# Fitting a nanobody to a helix of a RelE/StbE toxin

The surface this nanobody covers is mostly one helix of a RelE/StbE family addiction module toxin from Treponema. On that helix, a hydrophobic patch of isoleucine, alanine and phenylalanine lies among positively charged lysine and arginine side chains.

Target sequence: MANNWIVEFYETKAGEKPSLDFINTLEIKLKAKVFRDLGLLENKGNELRLPYSQHIDDGIFELRTIQGNNIVRHLYFFIIEKKIIITHGFRKKTQKTPLSEIQRAKDYRTDYLNRNLEAGGKK

Starting nanobody sequence: QVQLQESGGGLVQPGGSLRLSCAASGSVSSSSLMGWYRQAPGKQREPVAISIGEDITLYAEPVKGRFTISRDNAQNKVYLQMNSLKPEDTAVYYCWLEDLLTQEESWGQGTQVTVSS

Predicted starting complex, target first:
């Protein structure tokens, strides 16, 4: 099988895209590095490692983008068919990813999977 | 190790156009960041336009709608089409690349753009 991954931004039921909204708040160079790191994720998928990515908790992964003193994180998860769903991004304020951000990603994952006919119901 | 060479700068009247070119030599990944920065006299070097891969381009607010970055990955070149030039665009323009794997930055020597009547 080809090593081609599809990266998608999670969309709420209301049509909001939390990750894209966050990315659009970033200054141009940091935004560019986020898109570069998303490109690395699309290319490498589950093979992406530190310093770019790590597993955080229960299938939630963290993409790490650093530009000087600016550090942003994007949380994501994998689904079938080599798909990666980016739930949201945030600025790093503490060394460990806050439990609230992890829970937010899990809540978004639950919402995505409850509409799961997208991933499973097509078969 | 990447070396960058700019060309295409010069003197132009307000409202005019210029096209900058930058050739990269050495090993350049198609996923590397390439783009243009500029530095006006007495100011800090600032980003102007950045190309990410094949499809994504980002622009600084003062140049949106007037400048277009494009990239030729086969030839390892990046271009900046500058239209509707204003005196405020007067600066040395630097080609810039950040390597995908090492995150090392490479800079060209710069090309002067002067917008003056």
């Amino acid at each position: 099988m080809a090593n081609n991954w599809i990266v998608e931004f999670y969309e709420t039921k209301a049509g909001e895209k939390p990750s894209l909204d966050f990315i659009n708040t970033l200054e141009i160079k940091l935004k560019a590095k986020v898109f570069r790191d998303l490109g690395l994720l699309e290319n490498k998928g589950n093979e992406l490692r530190l310093p770019y990515s790590q597993h955080i908790d229960d299938g939630i992964f963290e993409l790490r983008t650093i530009q000087g003193n600016n550090i942003v994180r994007h949380l994501y998860f994998f689904i079938i068919e080599k798909k990666i769903i980016i739930t949201h991004g945030f600025r790093k304020k503490t060394q460990k990813t806050p439990l609230s951000e992890i829970q937010r990603a899990k809540d978004y994952r639950t919402d995505y999977l409850n509409r799961n006919l997208e991933a499973g119901g097509k078969k | 190790q990447v070396q960058l060479q700019e060309s295409g700068g010069g003197l132009v009247q307000p409202g005019g156009s210029l096209r900058l070119s930058c050739a990269a030599s050495g090993s350049v990944s198609s996923s590397s960041l390439m783009g243009w920065y500029r530095q006006a006299p007495g100011k800090q070097r600032e980003p102007v336009a950045i190309s990410i891969g094949e499809d994504i381009t980002l622009y600084a607010e003062p140049v949106k709608g007037r400048f277009t970055i494009s990239r030729d990955n086969a030839q390892n070149k990046v271009y900046l089409q500058m239209n509707s030039l204003k005196p405020e665009d007067t600066a040395v323009y630097y080609c810039w690349l950040e390597d995908l794997l090492t995150q090392e930055e490479s800079w060209g020597q710069g090309t002067q753009v002067t917008v003056s009547s």

Residues are numbered sequentially along each chain, without an antibody numbering scheme. In the starting binder, I50, I52, I56 and L58 of CDR2, the second binding loop, cover the target's I28, A32 and F35. CDR3 supplies E98 and E105, which form salt bridges to the target's K29, K33 and R36. All structures and outcomes here are computed predictions, untested by experiment. Each design is made from the current lead, the best so far, and compared with it.

## Design 1: I56Y

The predicted grip of the I56Y variant neither tightens nor loosens. In CDR2, I56 rests against the target's F35, while tyrosine finds no lasting contact, suggesting that this interaction contributes little. The starting design remains the current lead.

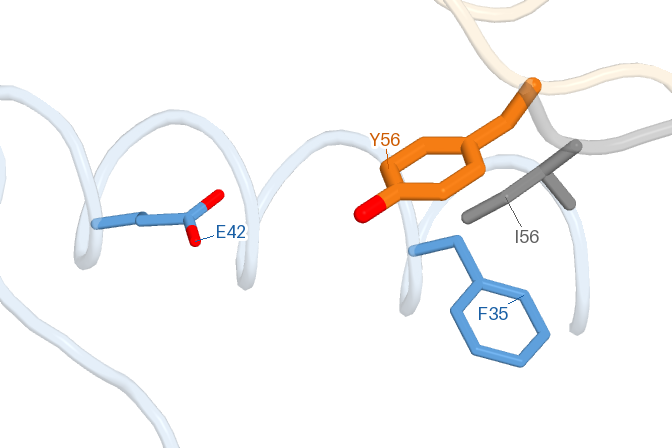
I56Y near target F35 and E42, with the old side chain in gray, the new one in orange and target residues in blue. Here and below, any dashes link polar atoms that lie close in one sampled model; the text counts only contacts that most of the models share.

## Design 2: E98W

The E98W mutant is expected to bind far less avidly than the current lead. E98 in CDR3 forms salt bridges with the target's K33 and R36, and with tryptophan there the binder cannot be placed reliably. The large ring may fit poorly among these charged side chains. E98 stays.

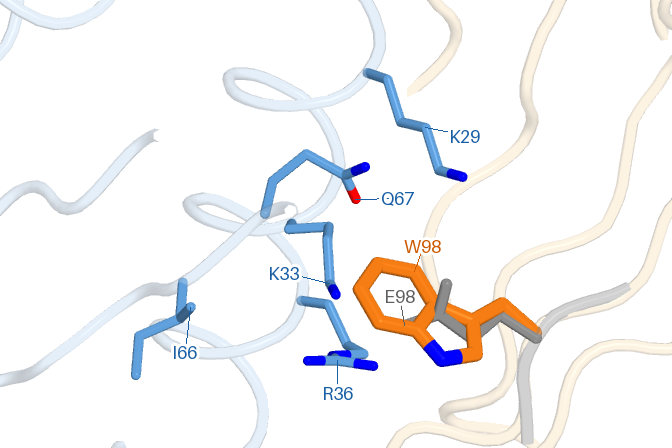
E98W laid onto the earlier pose, with target K29, K33, R36, I66 and Q67.

## Design 3: L58D

Compared with the current lead, the binder carrying L58D shows a large loss of predicted affinity. L58 in CDR2 nestles among the target's I28, K31, A32 and F35, whereas the variant has no dependable binding position. Burying a charge on this greasy patch is probably costly, and leucine is kept.

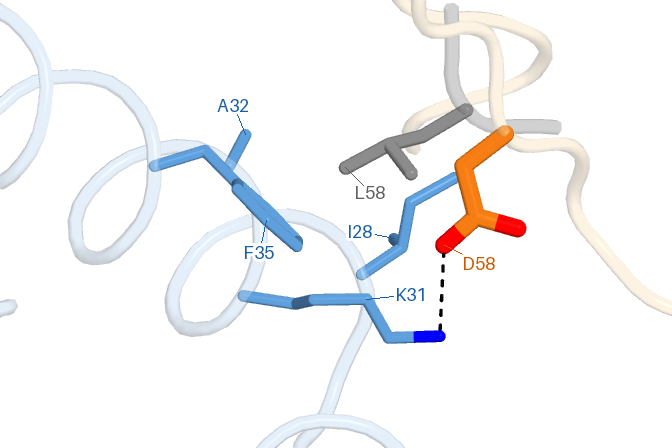
L58D with target I28, K31, A32 and F35.

## Design 4: Y59F

For variant Y59F, computed affinity is similar to that of the current lead. Either ring at this CDR2 position only grazes the target's I28, so the tyrosine hydroxyl appears dispensable. The substitution is not retained.

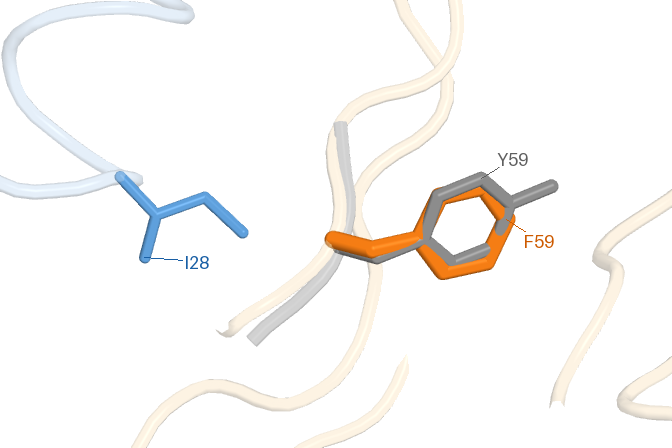
Y59F beside target I28.

## Design 5: L100K

L100K seems to leave predicted affinity intact. L100 in CDR3 lies against the target's R36 and L40 and makes a backbone hydrogen bond to its Y52. Lysine merely brushes R36 and L40, hinting that close packing here is optional. The current lead stands.

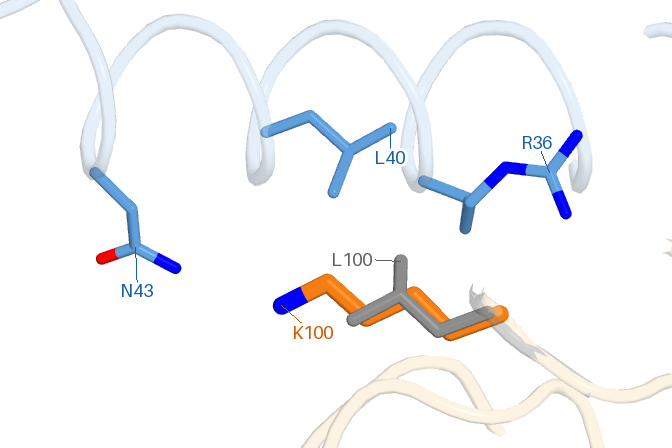
L100K with target R36, L40 and N43.

## Design 6: Y59R and E98R

Should Y59R and E98R be made together, recognition of the target is predicted to continue about unaltered. The binder, however, sits differently. Position 59 loses its faint contact with the target's I28, and position 98 exchanges salt bridges to K33 and R36 for one to the target's E42. The tie therefore says little about arginine in the original arrangement, and neither substitution is kept.

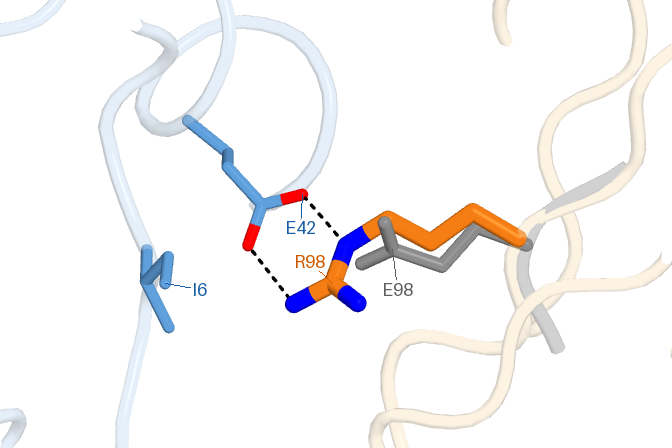
E98R with target I6 and E42, the old binder laid onto the new pose.

## Design 7: E105D

With E105D, the modelled grip on the target tightens. Both acids at this CDR3 position form a salt bridge with the target's K29, so the contacts alone do not explain the gain. Aspartate is one carbon shorter and may give up less freedom on pairing. This design becomes the current lead.

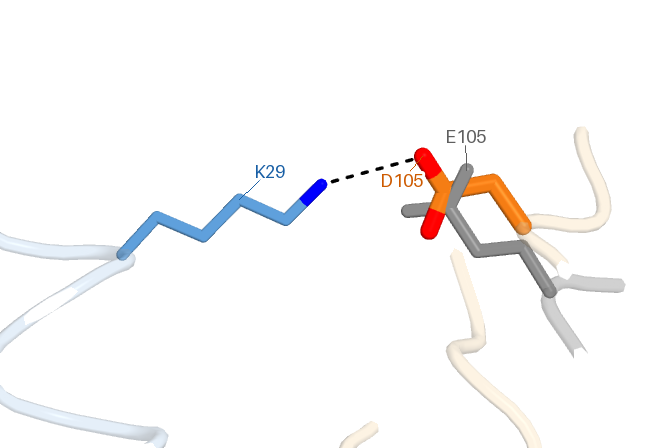
E105D beside target K29.

## Design 8: S31F

The S31F mutant is predicted to bind more avidly than the current lead. Serine in CDR1 scarcely reaches the target's R36, but phenylalanine spreads across R36, G39, L40 and N43. Glycine has no side chain, so G39 plausibly leaves a hollow in the helix surface for the ring. S31F is carried forward with E105D.

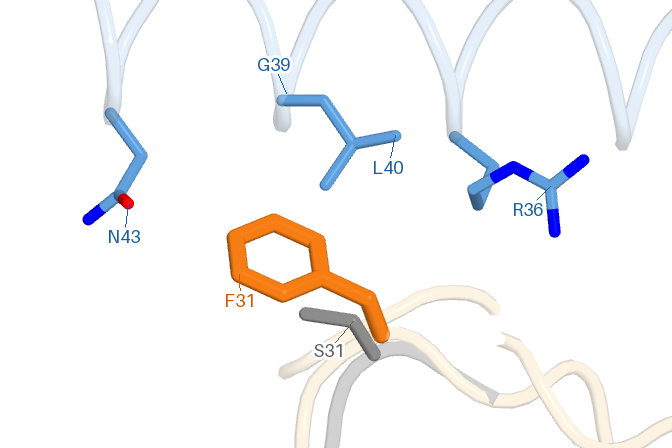
S31F with target R36, G39, L40 and N43.

## Design 9: F31V and L100I

Relative to the current lead, the binder carrying F31V and L100I loses predicted affinity. Valine holds none of the ring's contacts, while isoleucine still meets the target's R36 and L40, and the binder's E98 picks up a salt bridge to R36. The missing ring is a plausible cause, though the two substitutions are not separated. Both are dropped.

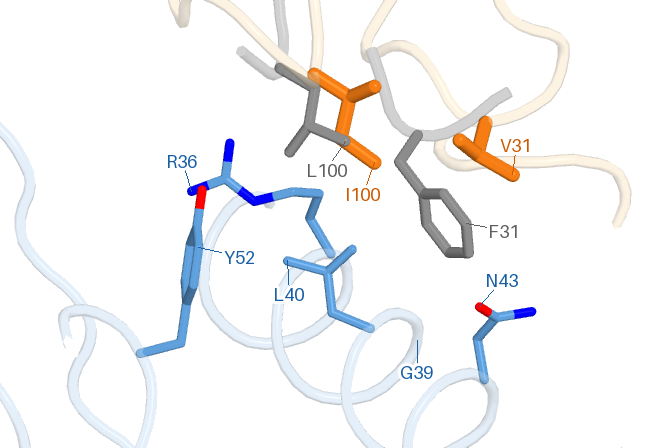
F31V and L100I with target R36, G39, L40, N43 and Y52.

## Design 10: L58I

The L58I variant has a computed affinity close to the current lead's. Isoleucine keeps contact with the target's I28, K31 and A32 but misses F35. A hydrophobic side chain of the same size apparently serves about as well. L58 remains.

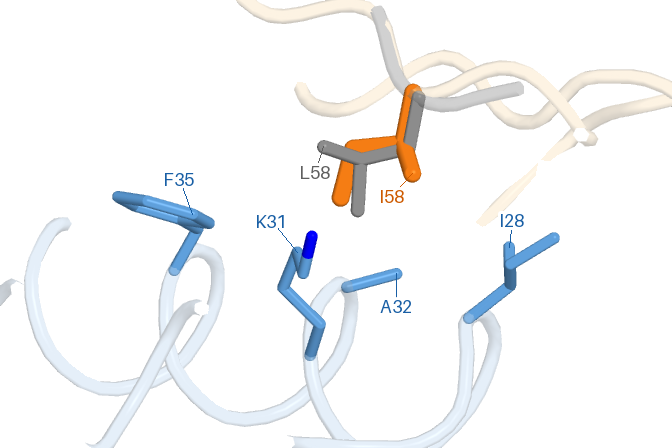
L58I with target I28, K31, A32 and F35.

## Design 11: I50V

I50V seems to diminish modelled affinity. I50 in CDR2 touches the target's I28, K29 and A32, and valine, one carbon smaller, no longer reaches K29. That carbon probably helps fill the space against the helix, and isoleucine stays.

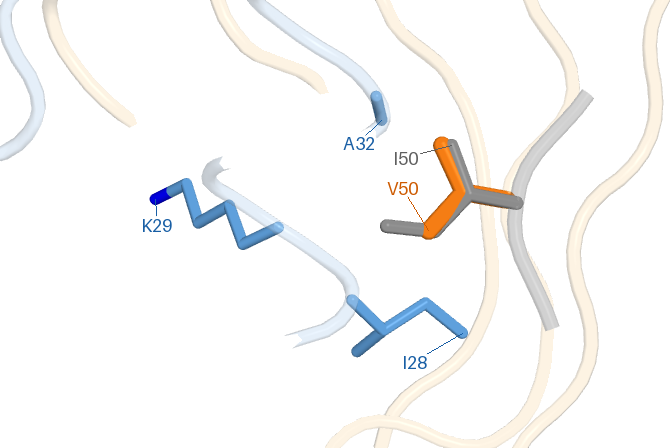
I50V with target I28, K29 and A32.

## Design 12: I52V and Q103N

With I52V and Q103N in place, recognition of the target is expected to improve. In CDR2, valine keeps isoleucine's contacts with the target's A32 and R36 and adds F35. In CDR3, glutamine's hydrogen bond to the target's K33 gives way to glancing contacts with K33 and R36. Shorter side chains may let the loops settle better, but neither substitution can be credited alone. Both enter the current lead.

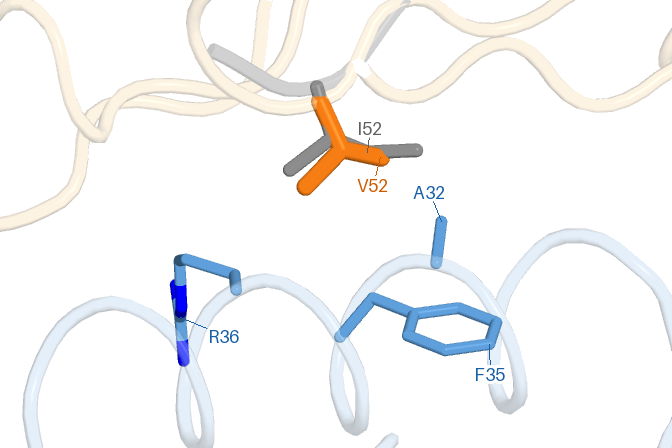
I52V with target A32, F35 and R36.

## Design 13: L100Y and L101V

The predicted grip of the variant with L100Y and L101V is about unchanged. Tyrosine keeps the target's L40 and trades R36 for Y52, perhaps an even exchange. Next door in CDR3, neither leucine nor valine at 101 engages the target consistently. The pair is set aside.

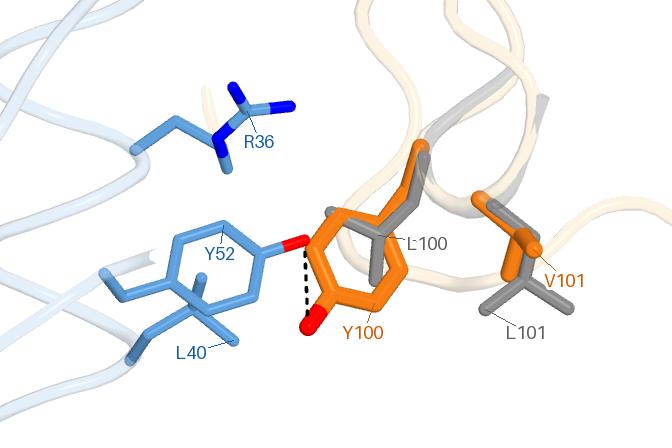
L100Y and L101V with target R36, L40 and Y52.

## Design 14: L33M and L100P

The mutant combining L33M and L100P is expected to bind less avidly than the current lead. Methionine in CDR1 covers the target's A32, K33 and R36, as leucine does. Proline keeps R36, loses L40 and gains a backbone hydrogen bond to Y52. The binder's D105 also loses its salt bridge to the target's K29, so either substitution may be shifting CDR3. Neither is kept.

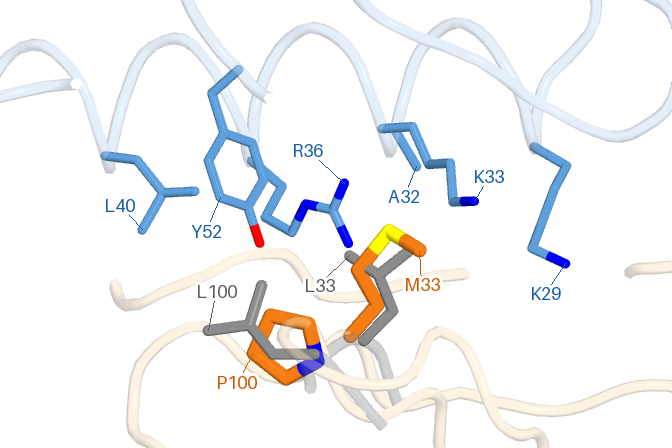
L33M and L100P with target K29, A32, K33, R36, L40 and Y52.

## Design 15: L100Y

Against the current lead, the binder carrying L100Y alone shows essentially no change in predicted affinity. Tyrosine preserves leucine's contacts with the target's R36 and L40 and adds a backbone hydrogen bond to Y52. The site seems to have room for a ring without rewarding it, and L100 stays.

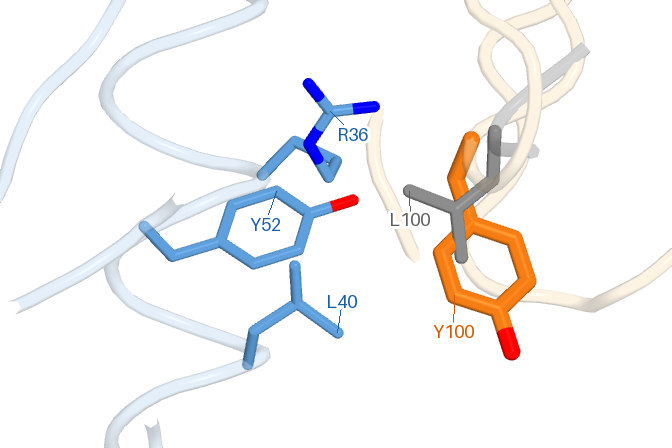
L100Y with target R36, L40 and Y52.

## Design 16: L58I and D105L

For the variant with L58I and D105L, computed affinity is lower than the current lead's. I58 again misses the target's F35, and leucine at 105 gives up the salt bridge to K29 with no stable contact in return. Since L58I alone is neutral in design 10, the lost charge pair is the likelier cause. Both are discarded.

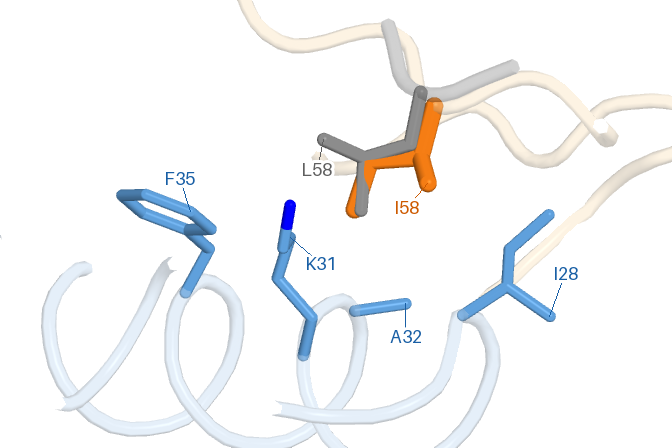
L58I with target I28, K31, A32 and F35.

## Design 17: L58Y

L58Y appears to diminish predicted affinity sharply. Tyrosine touches the same target residues as leucine: I28, K31, A32 and F35. Elsewhere, the binder's V52 loses F35 and its L100 gains a backbone hydrogen bond to Y52. These shifts hardly explain so large a drop, though the ring may crowd a snug site. Leucine stays.

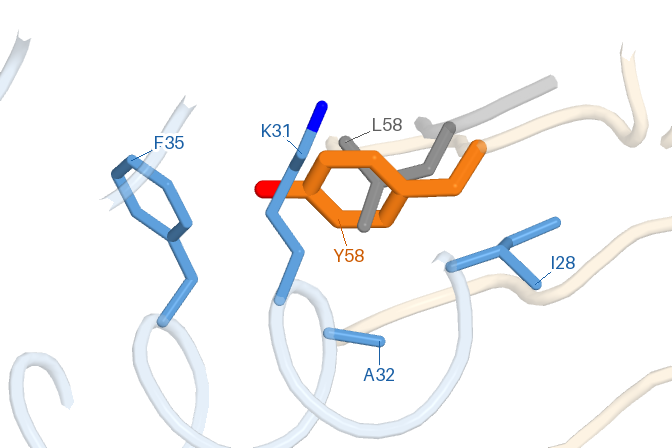
L58Y with target I28, K31, A32 and F35.

## Design 18: S32D and E98N

Should S32D and E98N be made together, recognition of the target is predicted to improve. In the current lead, E98 pairs with the target's K29 and K33. Asparagine instead engages the target's R36 through backbone and side-chain hydrogen bonds. In CDR1, S32 has no regular partner, while aspartate lightly touches R36, where its negative charge may help.

The binder's F31 also gains a backbone hydrogen bond to R36, and its L100 gains packing and a backbone hydrogen bond with Y52, although I50 loses K29. A polar network around R36 may outweigh the lost salt bridges, but each substitution's share is unknown. Both are carried forward.

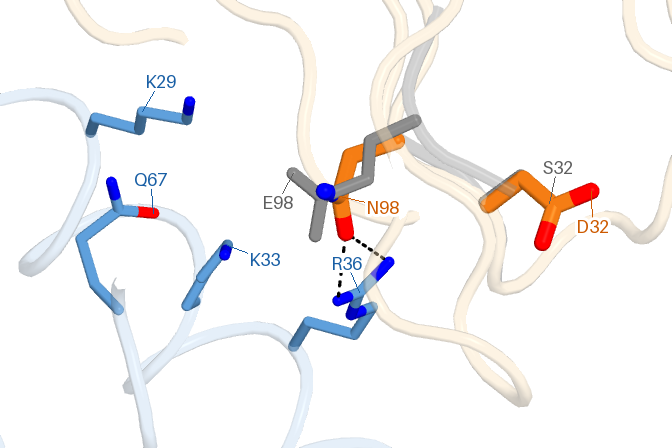
S32D and E98N with target K29, K33, R36 and Q67.

## Design 19: L101I

The modelled grip of the L101I variant is neither tighter nor looser. Both side chains only skim the target's Y52, as suits a CDR3 position on the rim of the interface. L101 is retained.

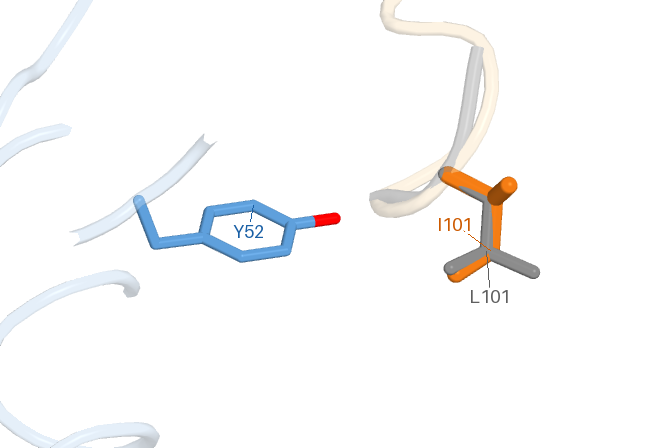
L101I beside target Y52.

## The final design: S31F, S32D, I52V, E98N, Q103N and E105D

Design 18 is the best overall. It is predicted to bind far better than the starting nanobody, and its interface is modelled with confidence.

Final sequence: QVQLQESGGGLVQPGGSLRLSCAASGSVSSFDLMGWYRQAPGKQREPVAISVGEDITLYAEPVKGRFTISRDNAQNKVYLQMNSLKPEDTAVYYCWLNDLLTNEDSWGQGTQVTVSS

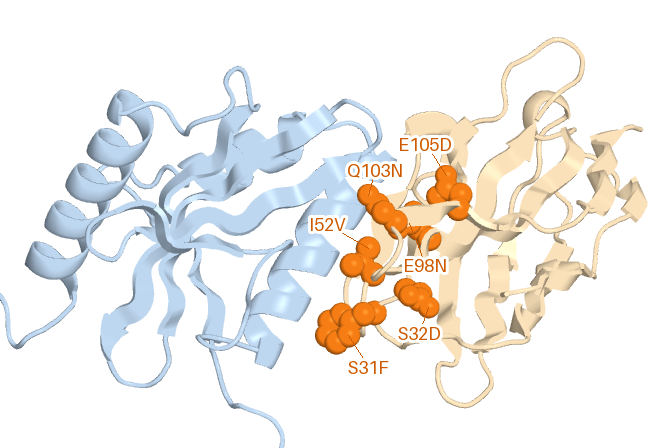
The final complex, with the target in pale blue, the binder in pale orange and side chains that differ from the start as orange spheres.

## What this target wants from a binder

Over the target's I28, A32 and F35, the predictions favor closely fitted aliphatic side chains: leucine or isoleucine at binder position 58, isoleucine at 50 and, in company with N103, valine at 52. The binder's L33, P47 and W96 add surrounding packing. Farther along the helix, phenylalanine at 31 extends the interface over the target's G39, L40 and N43.

For the target's basic residues, the predictions favor short polar partners. The binder's D105 pairs with K29, and N103 ends up hydrogen bonded to K33 and the backbone of the target's I66. N98, introduced together with D32, hydrogen bonds to R36. Binder positions 56, 59, 100 and 101 look more forgiving.

The predictions argue against aspartate or tyrosine at 58, tryptophan at 98 and valine at 50. Less directly, because the evidence comes from paired substitutions, they also disfavor shrinking F31, removing the acid at 105 and combining M33 with P100.